Mutations in a minibinder against an AraC family regulator

The target was an AraC family transcriptional regulator from Pedobacter frigoris, possibly a single domain of it.

Target sequence: MTMVAIEYMTIGSIPIKTGKIGVFEGAYLPPDLQTFLRLRDAIEQHFRVNRHPDYYLCTFGYTKKQMSALCRLYANKTLYELIQDRIHEEALKLLTQTTLSVAQVSYELGISSPSWFIKCFKKRTGMRPRQFRKNAGM

Starting binder sequence: SEEEDKALVSEIPTLLAKLLYREPSEEKARKSLSLIDRIEDEELKREARELYEEVMEEVRAQEAAAQ

Co-folded model of the target and the binder:
């Protein structure tokens, strides 16, 4: 196994967007923080395909209670909320940085029902994805 | 001491992670700086300051996007 962690420097081996936190050895990071950061990386890698919390519970060998405690401690959210937040962030990016249709955005996010995507997007933002894109100057 | 530096470096990443992933907090940012200033090893202190600055740049970007 050869992995080059170029963009992220972690304290230990935990990837953080800054990349600098890893210059400290892993003995400086609490084990639960290490696990939380690995969870965030797993969500980043898999959110389009594995949107259900069960995937992550099984992958990490955690009970629902253990995972809930971890996510509340570092993010004040549930695992489901963390996954949905990442999907939504990607939806905003696709709507403002590409010319994909709303249906294509939905499919890119792994959501088989564009109607469902539109409904959820409107619930979170107050407007339909097409309107959001129009307001962002696309 | 080296042991004190290790304890400080252990607490700082937790505070910075909470700033990035929970909510902005001037108190946590100030506490992080306070802990960094107590680090005796100059190389560790410099690295911790660089990390702090990078994290806070991202936190400020998140706050700007939320407005």
């Amino acid at each position: 196994m050869t992995m080059v962690a170029i963009e992220y420097m972690t304290i230990g081996s935990i990837p953080i967007k800054t990349g600098k936190i890893g210059v400290f050895e892993g003995a400086y990071l609490p084990p639960d923080l290490q696990t939380f950061l690995r969870l965030r990386d797993a969500i980043e890698q898999h959110f389009r395909v594995n949107r259900h919390p069960d995937y992550y519970l099984c992958t990490f060998g955690y009970t629902k209670k253990q995972m809930s405690a971890l996510c509340r401690l570092y993010a004040n959210k549930t695992l489901y909320e963390l996954i949905q937040d990442r999907i939504h962030e990607e939806a905003l990016k696709l709507l403002t940085q590409t010319t994909l249709s709303v249906a294509q955005v939905s499919y890119e996010l792994g959501i088989s029902s564009p109607s469902w995507f539109i409904k959820c997007f409107k619930k979170r933002t107050g407007m339909r994805p097409r309107q959001f894109r129009k307001n962002a100057g696309m | 001491s080296e042991e004190e530096d290790k304890a400080l470096v252990s607490e700082i990443p937790t505070l910075l992670a909470k700033l990035l992933y929970r909510e902005p907090s001037e108190e946590k940012a100030r506490k992080s700086l306070s802990l960094i200033d107590r680090i005796e090893d100059e190389e560790l202190k410099r690295e911790a300051r660089e990390l702090y600055e990078e994290v806070m740049e991202e936190v400020r970007a998140q706050e700007a996007a939320a407005q």

All structures and binding effects here are model predictions, and experiments might show something different.

The first variant placed phenylalanine at binder Leu51 and glutamate at Val55, third-helix positions with no consistent target contact. It ranked far lower than the starting design. No reliable binding mode emerged, and the added bulk or charge may have disturbed the binder's own helix packing.

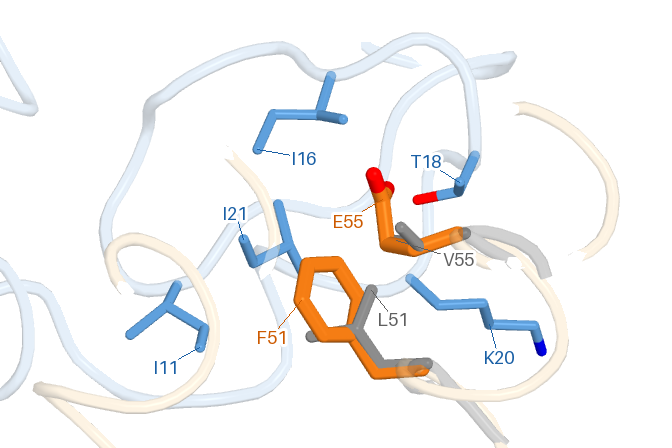
Phenylalanine at 51 and glutamate at 55, overlaid on the earlier pose near target Lys20 and Ile21, with old side chains gray, new ones orange and target residues blue. The close-ups each come from a single predicted structure, whose polar contacts are dashed; the discussion ignores those that don't recur across predictions.

Tryptophan was then tried in place of binder Lys18, which lay against target Tyr74 from the first helix. The ranking fell steeply, and the complex could not be modelled with confidence. A slender lysine can lay its carbon chain along a ring, where a rigid indole may not fit.

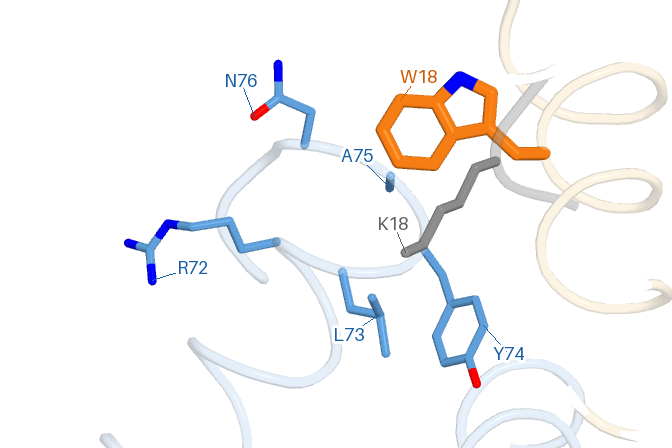
Tryptophan in place of Lys18, with target Leu73, Tyr74 and Ala75.

Glutamine replaced binder Ser10, which hydrogen-bonded to the backbone of target Tyr28. This variant ranked about level with the start, which remained the current lead. Glutamine only grazed Tyr28 and Pro30, while binder Pro13, Ala48 and Leu51 gained contact with target Phe24, perhaps offsetting the lost bond.

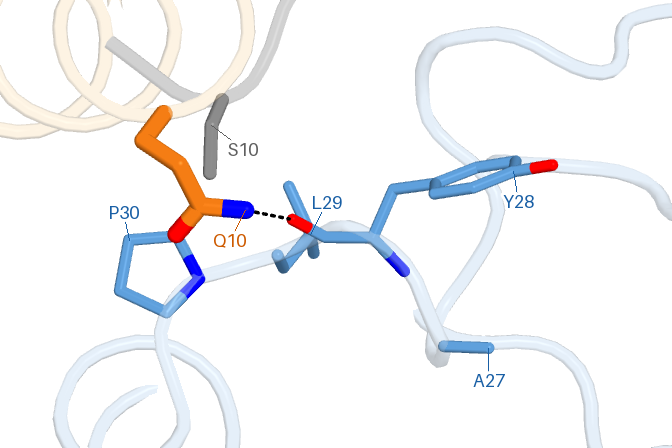
Glutamine in place of Ser10, with target Tyr28 and Pro30.

Arginine in place of binder Leu20 was paired with aspartate in place of Glu58. Neither original residue touched the target consistently. The pair ranked lower and left the binding mode uncertain, for reasons the contacts did not reveal.

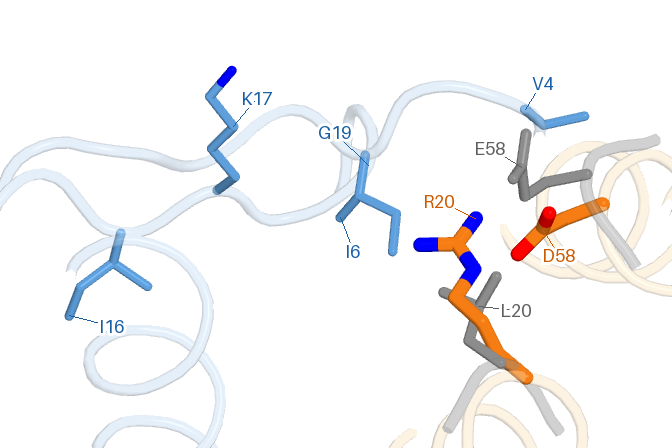
Arginine at 20 and aspartate at 58, with target Ile16, Lys17 and Gly19.

The next variant put methionine at binder Lys6, isoleucine at Val9 and glutamate at Leu51. Lys6 had rested on target Tyr28 and Val9 on Phe24 and Tyr28, while Leu51 had no regular partner. It ranked far lower, with no dependable complex. Both replacements of Leu51 had now accompanied steep falls, though neither was tested alone.

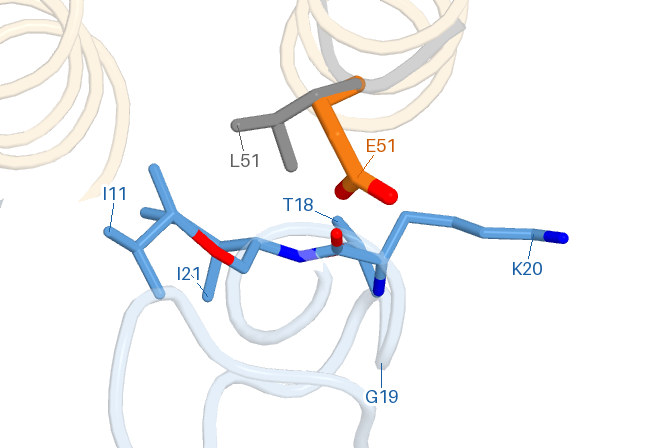
Glutamate in place of Leu51, overlaid on the earlier pose near target Lys20 and Ile21.

Arginine in place of binder Lys6, beside target Tyr28, came with threonine in place of Tyr21, which lay against target Phe36 and Arg40. A much lower ranking followed, and the binder's placement was unresolved. Threonine probably could not fill the ring's space, although the arginine may also have contributed.

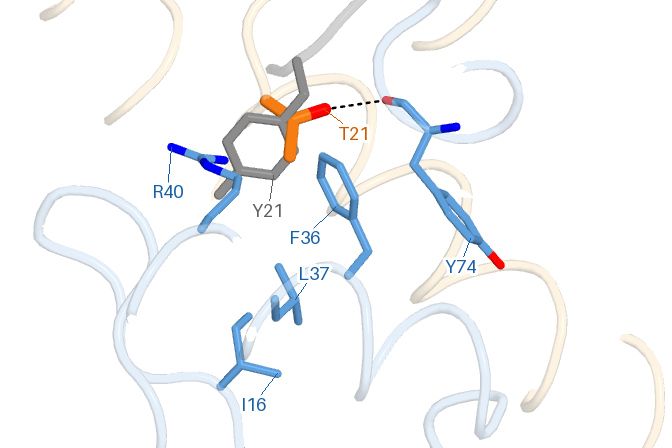
Threonine in place of Tyr21, with target Phe36, Leu37 and Arg40.

In the third helix, methionine replaced Glu47, which touched target Val23, and leucine replaced Val55, which had no lasting contact. This variant also ranked far lower. Without a trustworthy model of the complex, neither mutation could be singled out.

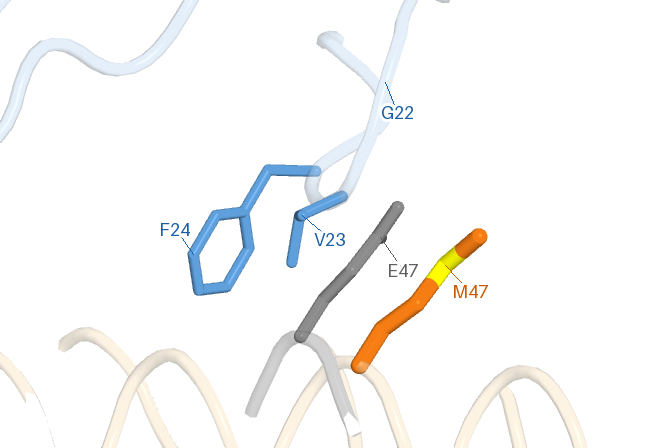
Methionine in place of Glu47, with target Val23 and Phe24.

Binder Glu47, the neighbour of target Val23, was next changed to lysine, with aspartate in place of Glu54, which lacked a regular partner. The ranking was essentially unchanged, and the start stayed the current lead. Lys47 only brushed target Phe24, Asp54 remained unengaged, and binder Pro13 and Leu51 gained contact with Phe24. A negative charge at 47 therefore seemed dispensable.

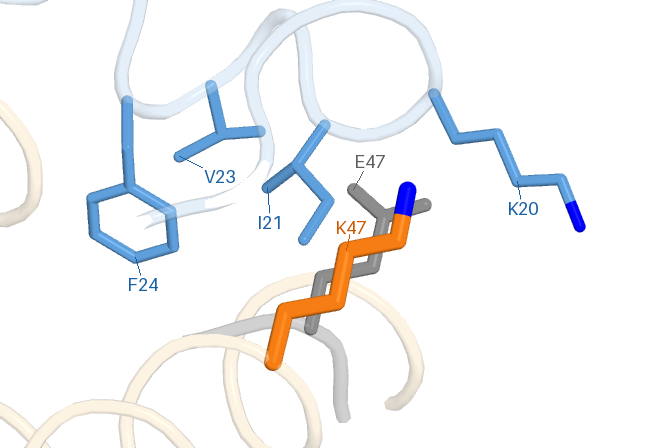
Lysine in place of Glu47, with target Val23 and Phe24.

Serines then replaced binder Pro13 and Thr14, and phenylalanine replaced Tyr21. Pro13 had rested on target Leu29, Thr14 had skimmed Pro30, Leu33 and Tyr74, and Tyr21 had met Phe36 and Arg40. The variant ranked higher and became the current lead. In a shifted pose, both serines touched the target only lightly, but Phe21 reached Ile21, Leu37 and Ala75 as well as Phe36 and Arg40. Binder Ala17 settled against target Tyr74 and Leu51 against Phe24, and the backbones of binder Ser10 and target Tyr28 formed a hydrogen bond. Losing the tyrosine hydroxyl may have suited this largely nonpolar site, and losing the proline may have regularized the helix, but these effects were not separated.

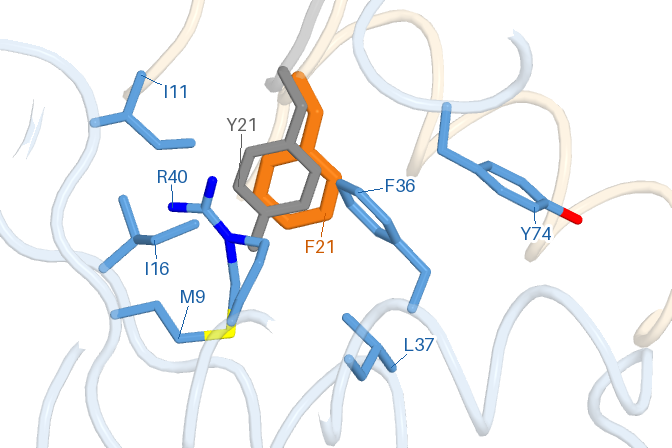
Phenylalanine in place of Tyr21, with target Phe36, Leu37, Arg40 and Tyr74.

On this background, alanine replaced binder Val9, which contacted target Phe24 and Tyr28, and proline replaced Glu57, which had no stable contact. The pair ranked higher, making it the current lead. The pose moved again, with Ala9 retaining only Tyr28 and Pro57 unengaged. Binder Leu44 lost contact with target Phe24, and Leu51 with target Lys20. Those losses did not explain the gain, though a smaller residue at 9 may have let the helix sit more comfortably.

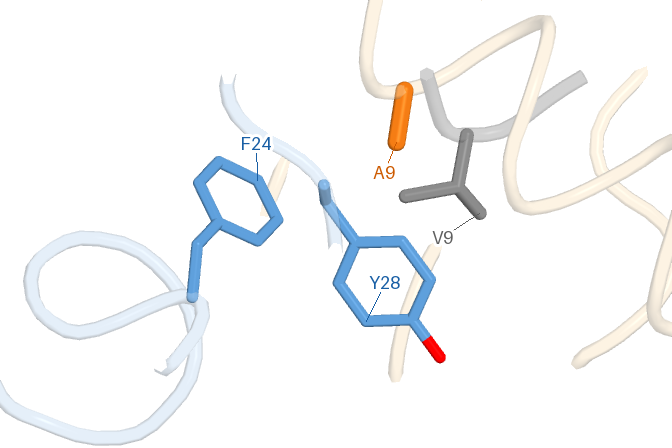
Alanine in place of Val9, with target Phe24 and Tyr28.

The following variant carried glutamate in place of binder Lys6, glycine in place of Arg22 and proline in place of Glu42. Lys6 had touched target Tyr28, Arg22 had lain along Tyr74 and Ala75 and hydrogen-bonded to the Leu73 backbone, and Glu42 had no persistent partner. It ranked far below the current lead and gave no convincing complex. Glycine removed an interacting side chain, and both glycine and proline can destabilize helices, so several causes were plausible.

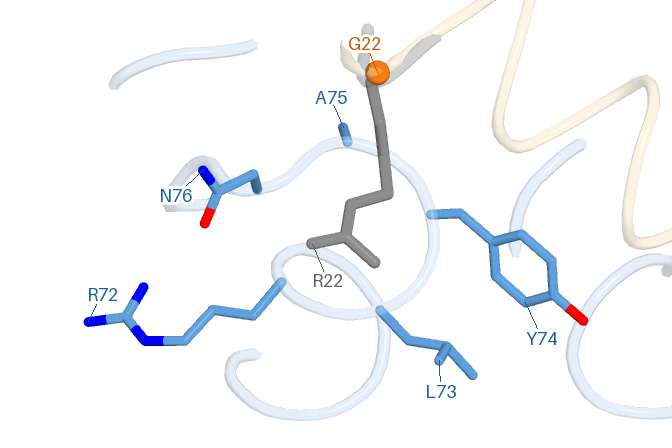
Glycine in place of Arg22, overlaid on the earlier pose near target Leu73, Tyr74 and Ala75.

Glycine was next placed at binder Glu23, a loop residue without consistent target contact. The result ranked lower. Gly23 was equally unengaged, and binder Leu44 and Ala48 gained contact with target Phe24. The contacts did not account for the decline, which may have reflected a looser loop.

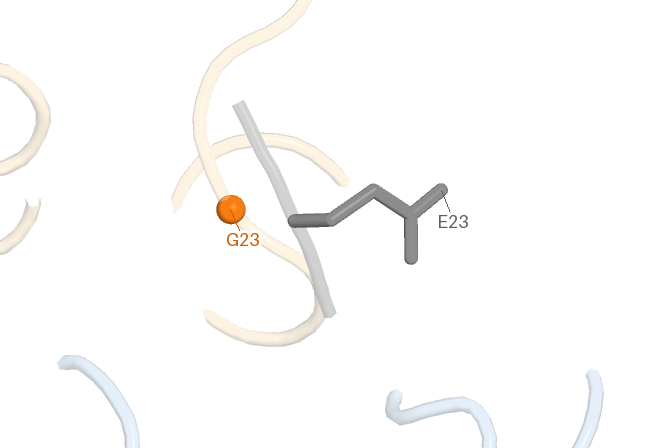
Glycine in place of Glu23, with the earlier binder overlaid on the new pose and no target residue close enough to draw.

Threonine in place of binder Ser10 was combined with alanine in place of Leu20 and phenylalanine in place of Glu54. Ser10 now rested on target Pro30, Leu20 had no regular contact, and Glu54 grazed Ile14 and Ile16. The combination ranked much lower. Thr10 nevertheless kept Pro30 and hydrogen-bonded to the Tyr28 backbone, Phe54 lay against target Ile16 and Lys17, and Ala20 stayed unengaged. These contacts left the fall unexplained, although both variants lacking Leu20 had declined, hinting at a structural role for it.

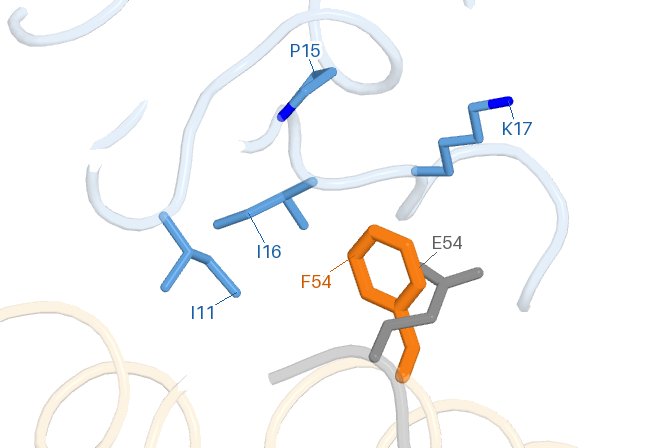
Phenylalanine in place of Glu54, with target Ile16 and Lys17.

Proline then replaced binder Ala17, leucine replaced Phe21 and alanine replaced Glu47. Ala17 had fitted against target Leu33 and Tyr74, Phe21 against Ile11, Phe36, Leu37 and Arg40, and Glu47 had just reached Ile21. The ranking dropped sharply, and no binding mode was credible. Proline probably distorted the middle of the contact helix, and leucine may have underfilled the ring's site.

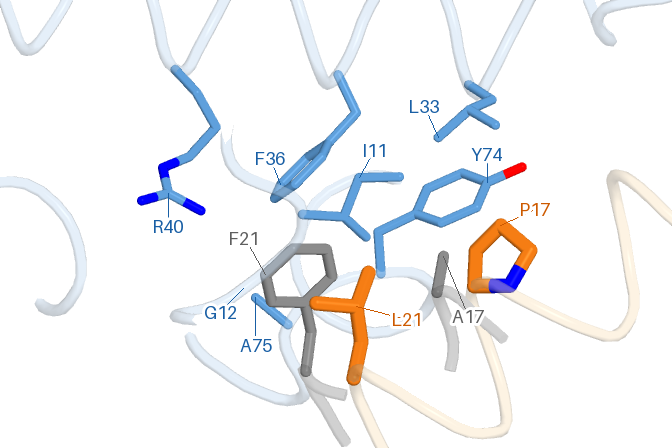
Leucine at 21 and proline at 17, with target Leu33, Phe36, Arg40 and Tyr74.

Glutamate in place of binder Lys6, which lay on target Tyr28, was then tested alone. It ranked lower than the current lead. Glu6 still touched Tyr28, and binder Leu44 and Ala48 gained contact with target Phe24. Lysine's longer, positively charged side chain may suit the aromatic face better. Charge need not be the whole explanation, since the arginine and methionine variants also fell, albeit with other mutations.

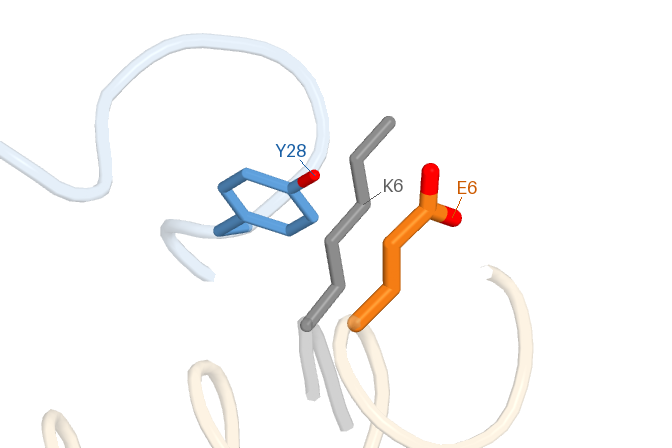
Glutamate in place of Lys6, with target Tyr28.

Proline was introduced in place of binder Glu3, at the start of the first helix and without a steady target partner. This variant ranked higher and took over as the current lead. Pro3 was also unengaged, but the pose shifted. Binder Ser13 hydrogen-bonded to the target's Tyr28 backbone and Ser14 to Tyr74, while Phe21 reached Phe24 and Glu58 left target Ile14. Proline is well tolerated in a helix's first turn, so it may have helped indirectly by ordering that end.

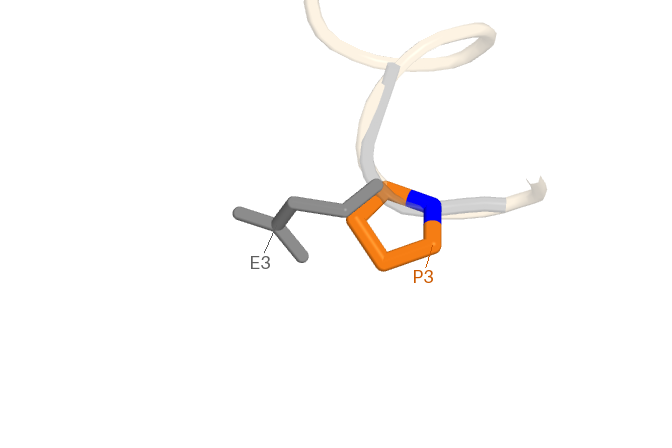
Proline in place of Glu3, with the earlier binder overlaid on the new pose and no target residue close enough to draw.

That variant was the best overall, ranking far higher than the start, with a confidently predicted interface. It carried Pro3, Ala9, Ser13, Ser14, Phe21 and Pro57.

Final binder sequence: SEPEDKALASEISSLLAKLLFREPSEEKARKSLSLIDRIEDEELKREARELYEEVMPEVRAQEAAAQ

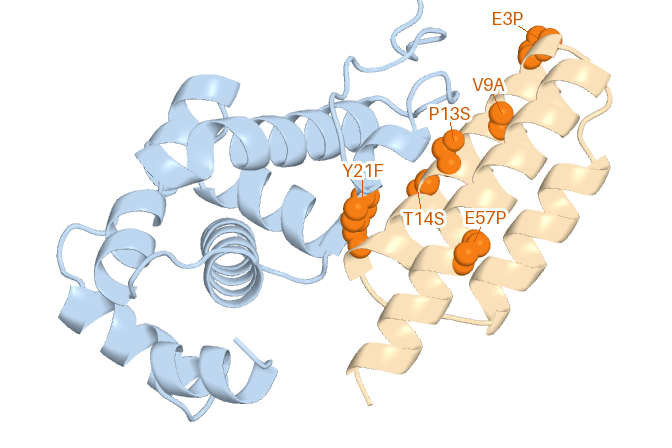
The final complex, with the target pale blue, the binder pale orange and side chains that differ from the start as orange spheres.

Against this target, the predictions favored an interface carried mainly by the binder's first helix. Phenylalanine at 21 occupied the site formed by target Ile21, Phe24, Phe36, Leu37 and Arg40. Small residues suited the close approaches, with Ala9 on Tyr28, Ala17 against Phe24, Leu33 and Tyr74, and serines at 13 and 14 supplying hydrogen bonds. Long basic side chains suited the flanks, with Lys6 on Tyr28, Lys18 on Leu73 and Tyr74, and Arg22 along Tyr74 to Asn76. Binder Leu20 met target Lys20. From the third helix, Leu51 covered target Val23 and Phe24, Glu54 touched Val23, and Glu58 formed a salt bridge with Lys20.

The predictions disfavored tryptophan at 18, glutamate at 6 and glycine at 23. With less certainty, because the mutations came in groups, they also argued against a nonaromatic residue at 21, proline at 17, glycine at 22, and replacing Leu20, Leu51 or Val55.